The binder covered a surface of large ribosomal subunit protein uL22 formed by helices and an adjoining loop, with small and hydrophobic residues lying between charged ones. It was an antibody Fv, with heavy (HC) and light (LC) chains each numbered sequentially. Binding was never measured, and all structures and outcomes below were computed.

Target: MQVKAEARYIRVSPQKARLVVDLIRGQQAGKALTTLRTTNKRIAPTVEKVLQSAIANATNRNENVDVDQLFVTEAYVNEGPRMKRVRPAPMGRAYRYQRRLAHIVIKVTEKEA

Starting design: VH: QVQLVQSGAEVKKPGSSVKVSCKASGGSIIVHAYSWVRQAPGQGLEWMGWINLLYRKTNYAQKFQGRVIITADESSNTAYMELNSLKSEDTAVYYCAKHQKGSSSSGGYYYSSGLDIWGQGTMVTVSS VL: DIVLTQTPLSLPVSLGDQASISCRSSQSLLDKNGNNMLHWYLQKPGQSPKLLIYKASNRYSGVPDRFSGSGSGTDFTLKISRVEAEDLGVYFCSQNVRKSRYTFGAGTKLELK

Residues marked HC or LC belong to the binder, and all others to the target. Initially, CDR-H1 lay against G30, L33, R37, V67 and D68, and CDR-H2 against R37, Q52 and I55. CDR-H3 and CDR-L2 reached the loop around E63. Each variant was built on and compared with the template, the best design up to that point.

## Variant 1

Adding HC Y55F and HC K101P to the binder was predicted to tighten binding. HC Y55 had only grazed Q52 and A56, whereas phenylalanine settled against Q52. The proline kept the lysine's contact with V67 and added T59, although HC S103 lost a backbone hydrogen bond to E63. Closer nonpolar packing or a stiffer CDR-H3 may have helped. Both replacements entered the template.

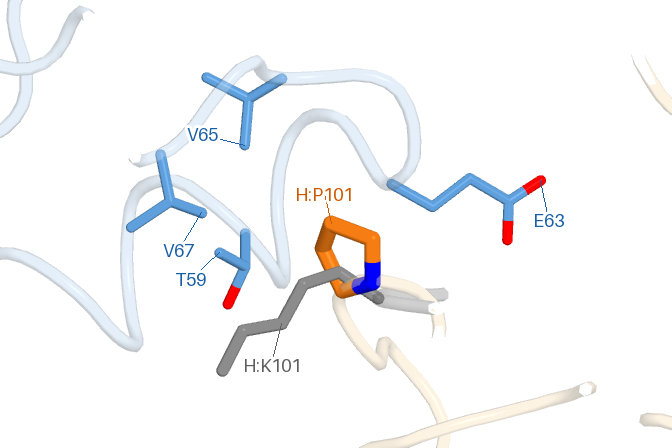
HC K101P near T59, E63, V65 and V67, with the old side chain in gray, the new one in orange and target residues in blue. The close-ups each come from a single predicted structure, whose polar contacts are dashed; the text goes by what most predictions agree on, which may be fewer bonds.

## Variant 2

With HC L54Y and LC Y54L in place, the binder appeared in the prediction to fall far short of the template. HC L54 had rested against L33, Q52 and I55, with backbone hydrogen bonds to R37 and Q52, while LC Y54 had only brushed E63 and N64. The variant could not be placed reliably on the target, so no new contacts could explain the loss.

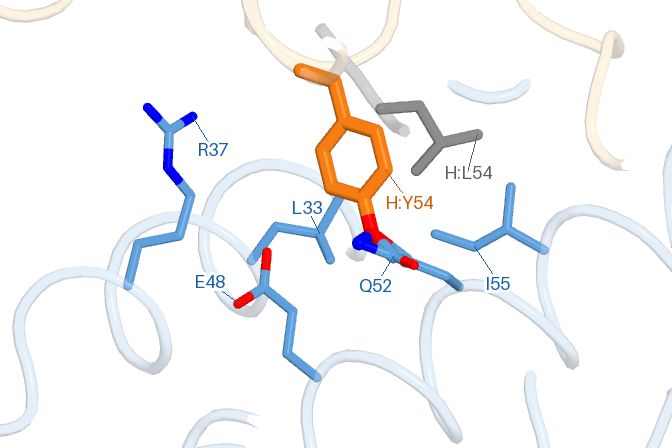
HC L54Y with L33, R37, E48, Q52 and I55.

## Variant 3

Binding-wise, the variant with HC L54E and LC K55N was predicted to be severely impaired. Again, no dependable binding geometry emerged. Glutamate put a charge where leucine had met hydrophobic L33 and I55, and asparagine could not form the salt bridge LC K55 had made with E63. Either could have been responsible.

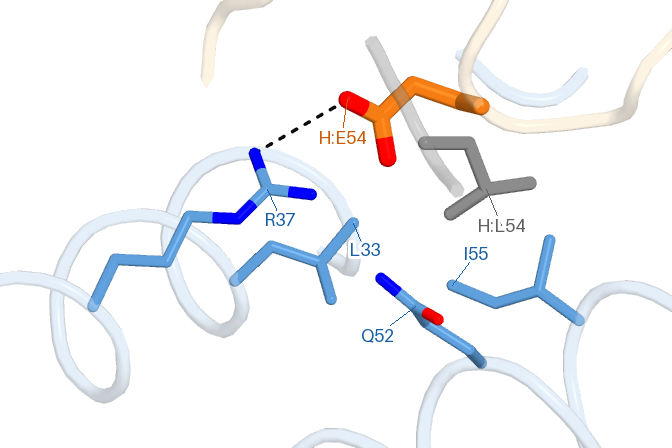
HC L54E with L33, R37, Q52 and I55.

## Variant 4

Variant HC S113Y was classed as affinity-preserving by the prediction. The CDR-H3 serine had made no consistent contact, whereas tyrosine lay against E63, which also gained a hydrogen bond from LC Y54. These additions brought no evident benefit, and the template was kept.

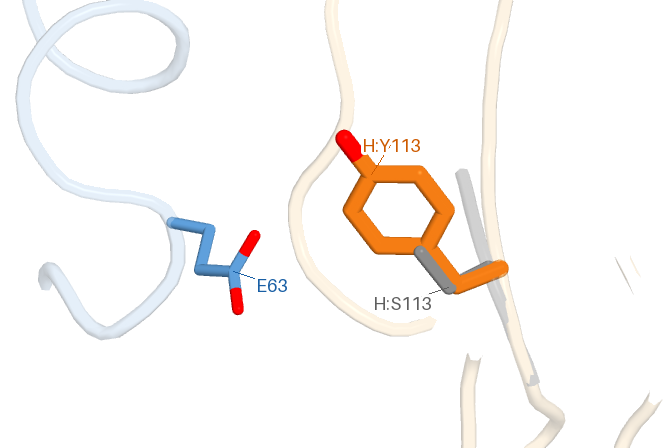
HC S113Y beside E63.

## Variant 5

HC I30V with HC S103K greatly strengthened predicted binding. The smaller valine retained G30 and L33 but no longer reached R37. HC S103 had scarcely met T59 and N60, whereas lysine lay against N60. Elsewhere, HC E74 gained packing with R37, HC L54 lost contact with L33, and HC R56 lost its salt bridge to E48. A better fit against the helices was plausible, but neither replacement could be credited alone. Both were carried forward.

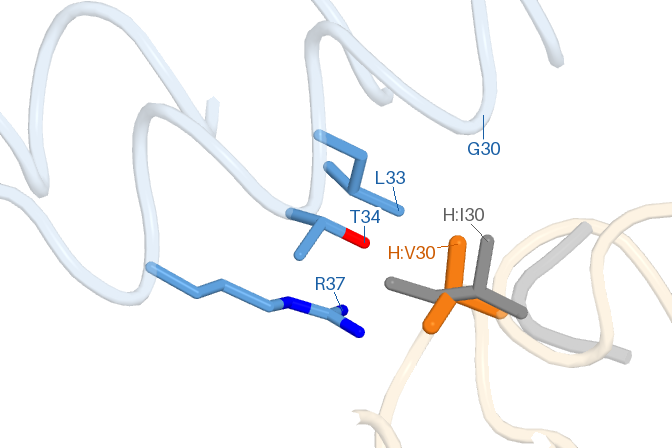
HC I30V with G30, L33, T34 and R37.

## Variant 6

Adding HC Q100R was expected to make binding tighter. The glutamine had no stable contact, while arginine lay along E63, formed a salt bridge with it and hydrogen-bonded to N64. A long, positive side chain evidently suited this acidic loop. It seemed to outweigh the loss of packing between HC E74 and R37 and between HC P101 and V67, and of the backbone hydrogen bond from HC G102 to T59. This variant became the template.

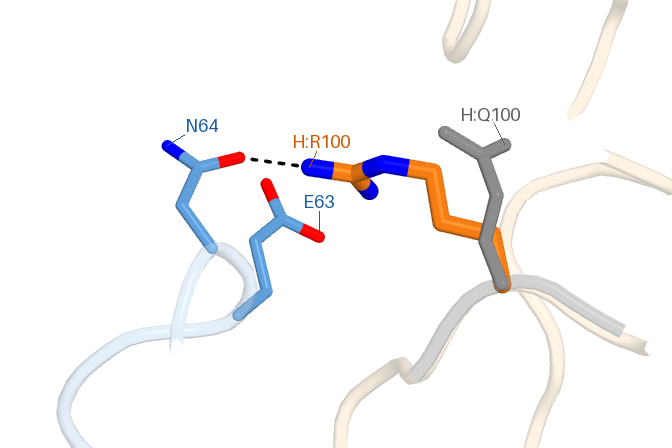
HC Q100R with E63 and N64.

## Variant 7

With HC R56Q and LC K55A in place, the modelled binder underperformed the template. Glutamine still touched R37 and removed the closeness of like charges there, but alanine gave up the salt bridge to E63. That loss was a plausible cause, though it was not tested alone.

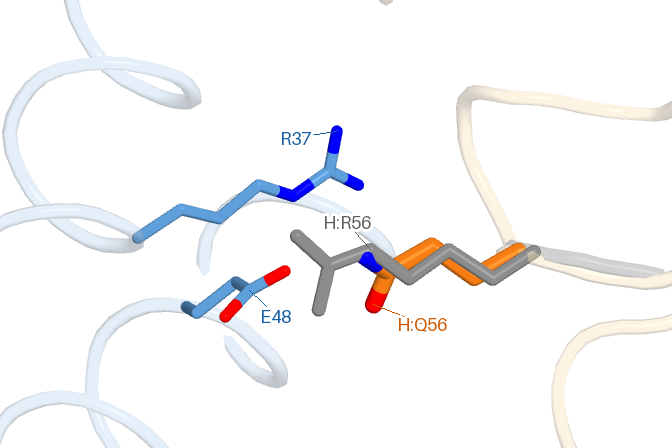
HC R56Q with R37 and E48.

## Variant 8

In predicted binding, the variant with HC S28N and HC R56M was essentially unchanged. Asparagine preserved the serine's backbone hydrogen bond to D68, and methionine lay against R37 as arginine had, without the positive charge. Removing the apparent repulsion thus gave no net gain in this pairing, and neither replacement was kept.

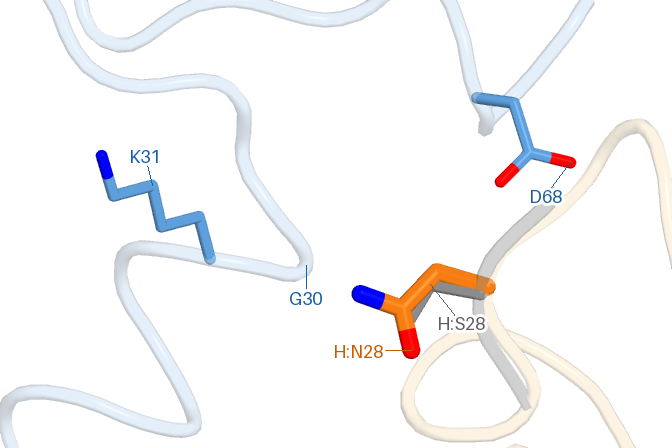
HC S28N with G30, K31 and D68.

## Variant 9

The variant with HC V30L and HC L53F was computed to be strongly affinity-lowering. Leucine at HC 30 kept L33 but exchanged G30 for T34. Phenylalanine made only the backbone hydrogen bond to R37 already present. New contacts of HC V31 with A29 and HC R56 with E48 did not compensate. The added bulk may have shifted the loops on the helix, but the contacts did not show which replacement mattered.

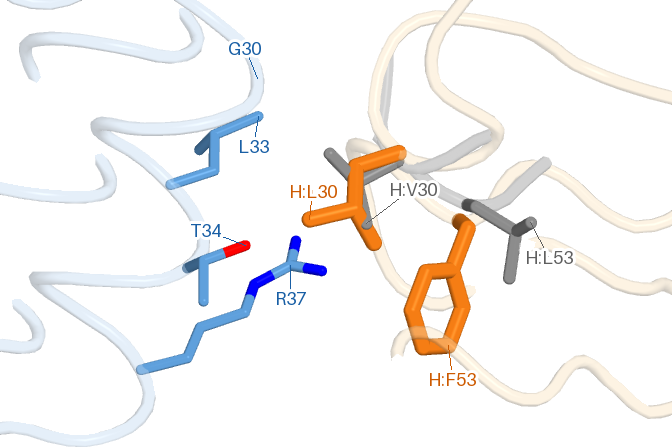
HC V30L and HC L53F with G30, L33, T34 and R37.

## Variant 10

HC L54Y with HC P101R greatly weakened predicted binding. Tyrosine kept the leucine's contacts and added a hydrogen bond to the Q52 backbone, and arginine touched T59 as proline had. HC S28 gained G30 and HC R56 bridged to E48, while HC F55 lost Q52. These changes hardly explained so large a drop. Crowding by the tyrosine or loss of proline's rigidity remained possible.

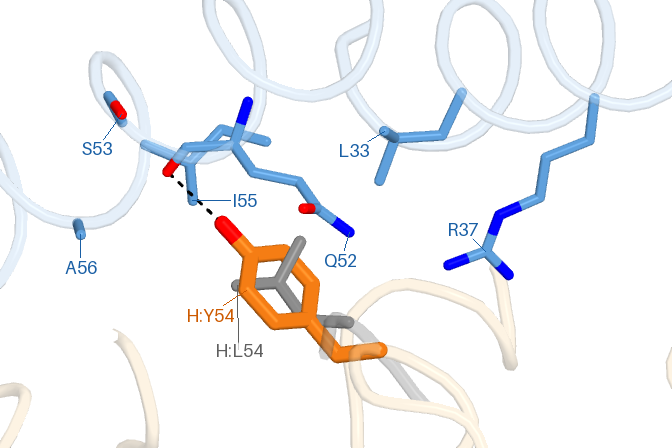
HC L54Y with L33, R37, Q52, S53, I55 and A56.

## Variant 11

Introducing HC V31S was predicted to make binding much weaker. Serine still touched V67, as valine had, but HC L54 no longer packed against Q52. This single replacement suggested that V67 needed a nonpolar partner, and that a small polar group could not substitute merely by staying in contact.

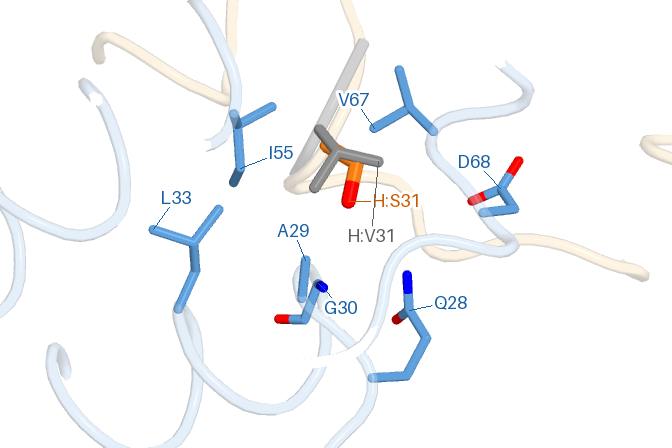
HC V31S with A29, G30, L33, I55, V67 and D68.

## Variant 12

With HC P101K and LC K55N in place, predicted binding fell far below that of the template. The restored lysine left T59 for N64 and V65, hydrogen-bonding to the V65 backbone. LC N55 lost the salt bridge to E63, and HC R100 lost its packing there, although HC R56 bridged to E48. A looser hold on E63 and a more flexible CDR-H3 could both have contributed.

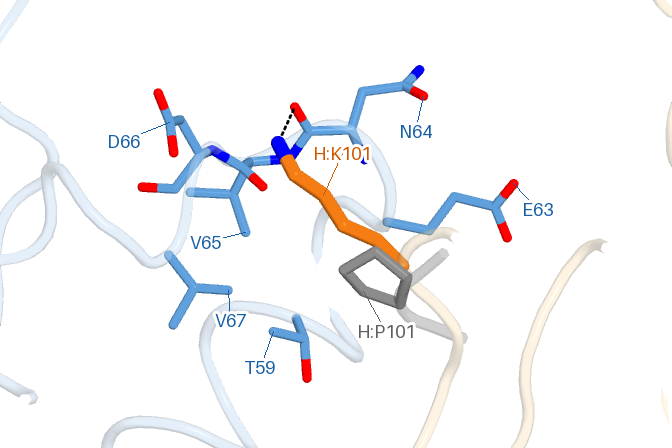
HC P101K with T59, E63, N64, V65, D66 and V67.

## Variant 13

Binding by the HC R56D variant was modelled as impaired. Although opposite in charge to R37, the short aspartate made no lasting contact, whereas arginine had lain against that residue. Together with the methionine variant, this suggested that reach mattered more than charge here.

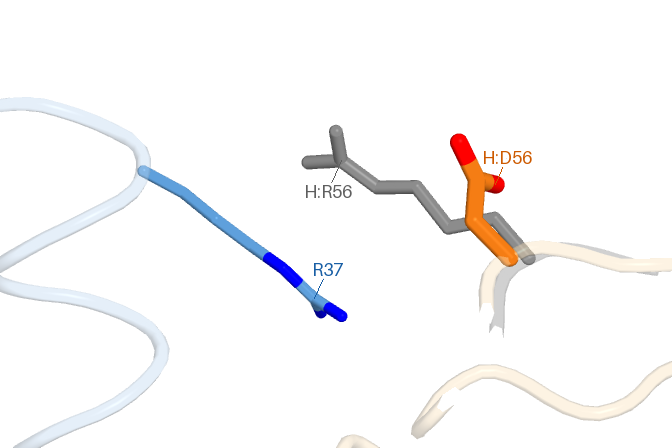
HC R56D near R37.

## Variant 14

The variant with HC S28N and HC S104Y was predicted to be affinity-enhancing. Asparagine kept the backbone hydrogen bond to D68 and added contact with G30. Tyrosine kept the backbone hydrogen bond to N60 and covered A56, which HC F55 now also reached. HC R100 traded packing with E63 for a hydrogen bond to its backbone, and HC P101 came against E63. HC S28N had brought no gain in variant 8, hinting at a role for the tyrosine, but neither was tested alone. Both were retained.

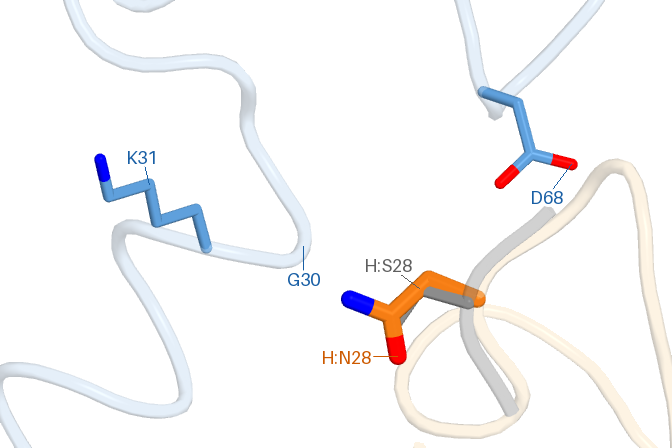
HC S28N with G30, K31 and D68.

## Final design and target preferences

Variant 14 was the best design overall, with a confidently modelled interface and far better predicted binding than the start. It carried HC S28N, I30V, Y55F, Q100R, K101P, S103K and S104Y, with the LC unchanged.

Final design: VH: QVQLVQSGAEVKKPGSSVKVSCKASGGNIVVHAYSWVRQAPGQGLEWMGWINLLFRKTNYAQKFQGRVIITADESSNTAYMELNSLKSEDTAVYYCAKHRPGKYSSGGYYYSSGLDIWGQGTMVTVSS VL: DIVLTQTPLSLPVSLGDQASISCRSSQSLLDKNGNNMLHWYLQKPGQSPKLLIYKASNRYSGVPDRFSGSGSGTDFTLKISRVEAEDLGVYFCSQNVRKSRYTFGAGTKLELK

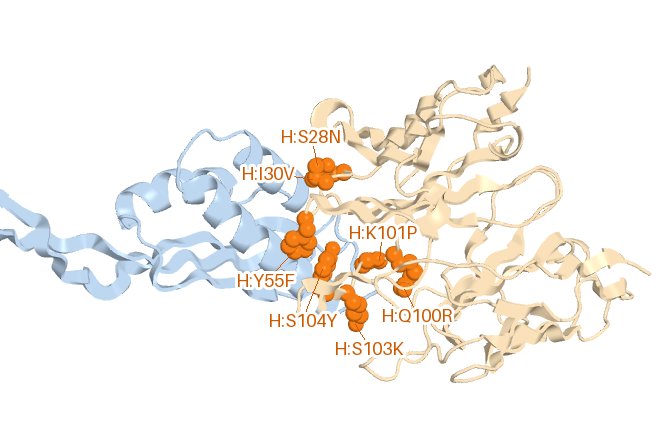
The final complex, with the target in pale blue, the binder in pale orange and side chains differing from the start as orange spheres.

On the helices and neighbouring V67, the predictions favored compact nonpolar side chains: valine at HC 30 against G30 and L33, valine at HC 31 against V67, and leucine at HC 54 against Q52 and I55. They also favored designs with aromatic rings at HC 55 and HC 104 over A56, proline at HC 101 against T59, and lysine at HC 103 beside N60. At E63 they favored positive partners, HC R100 and LC K55. R37 paired with HC E74 and accepted a long side chain at HC 56, while HC N28 and HC H32 hydrogen-bonded to D68.

The clearest replacements to avoid were serine at HC 31 and aspartate at HC 56, each unfavorable alone. On the weaker evidence of paired replacements, the predictions also disfavored tyrosine or glutamate at HC 54, enlarging HC V30 and HC L53 together, and giving up HC P101 or LC K55.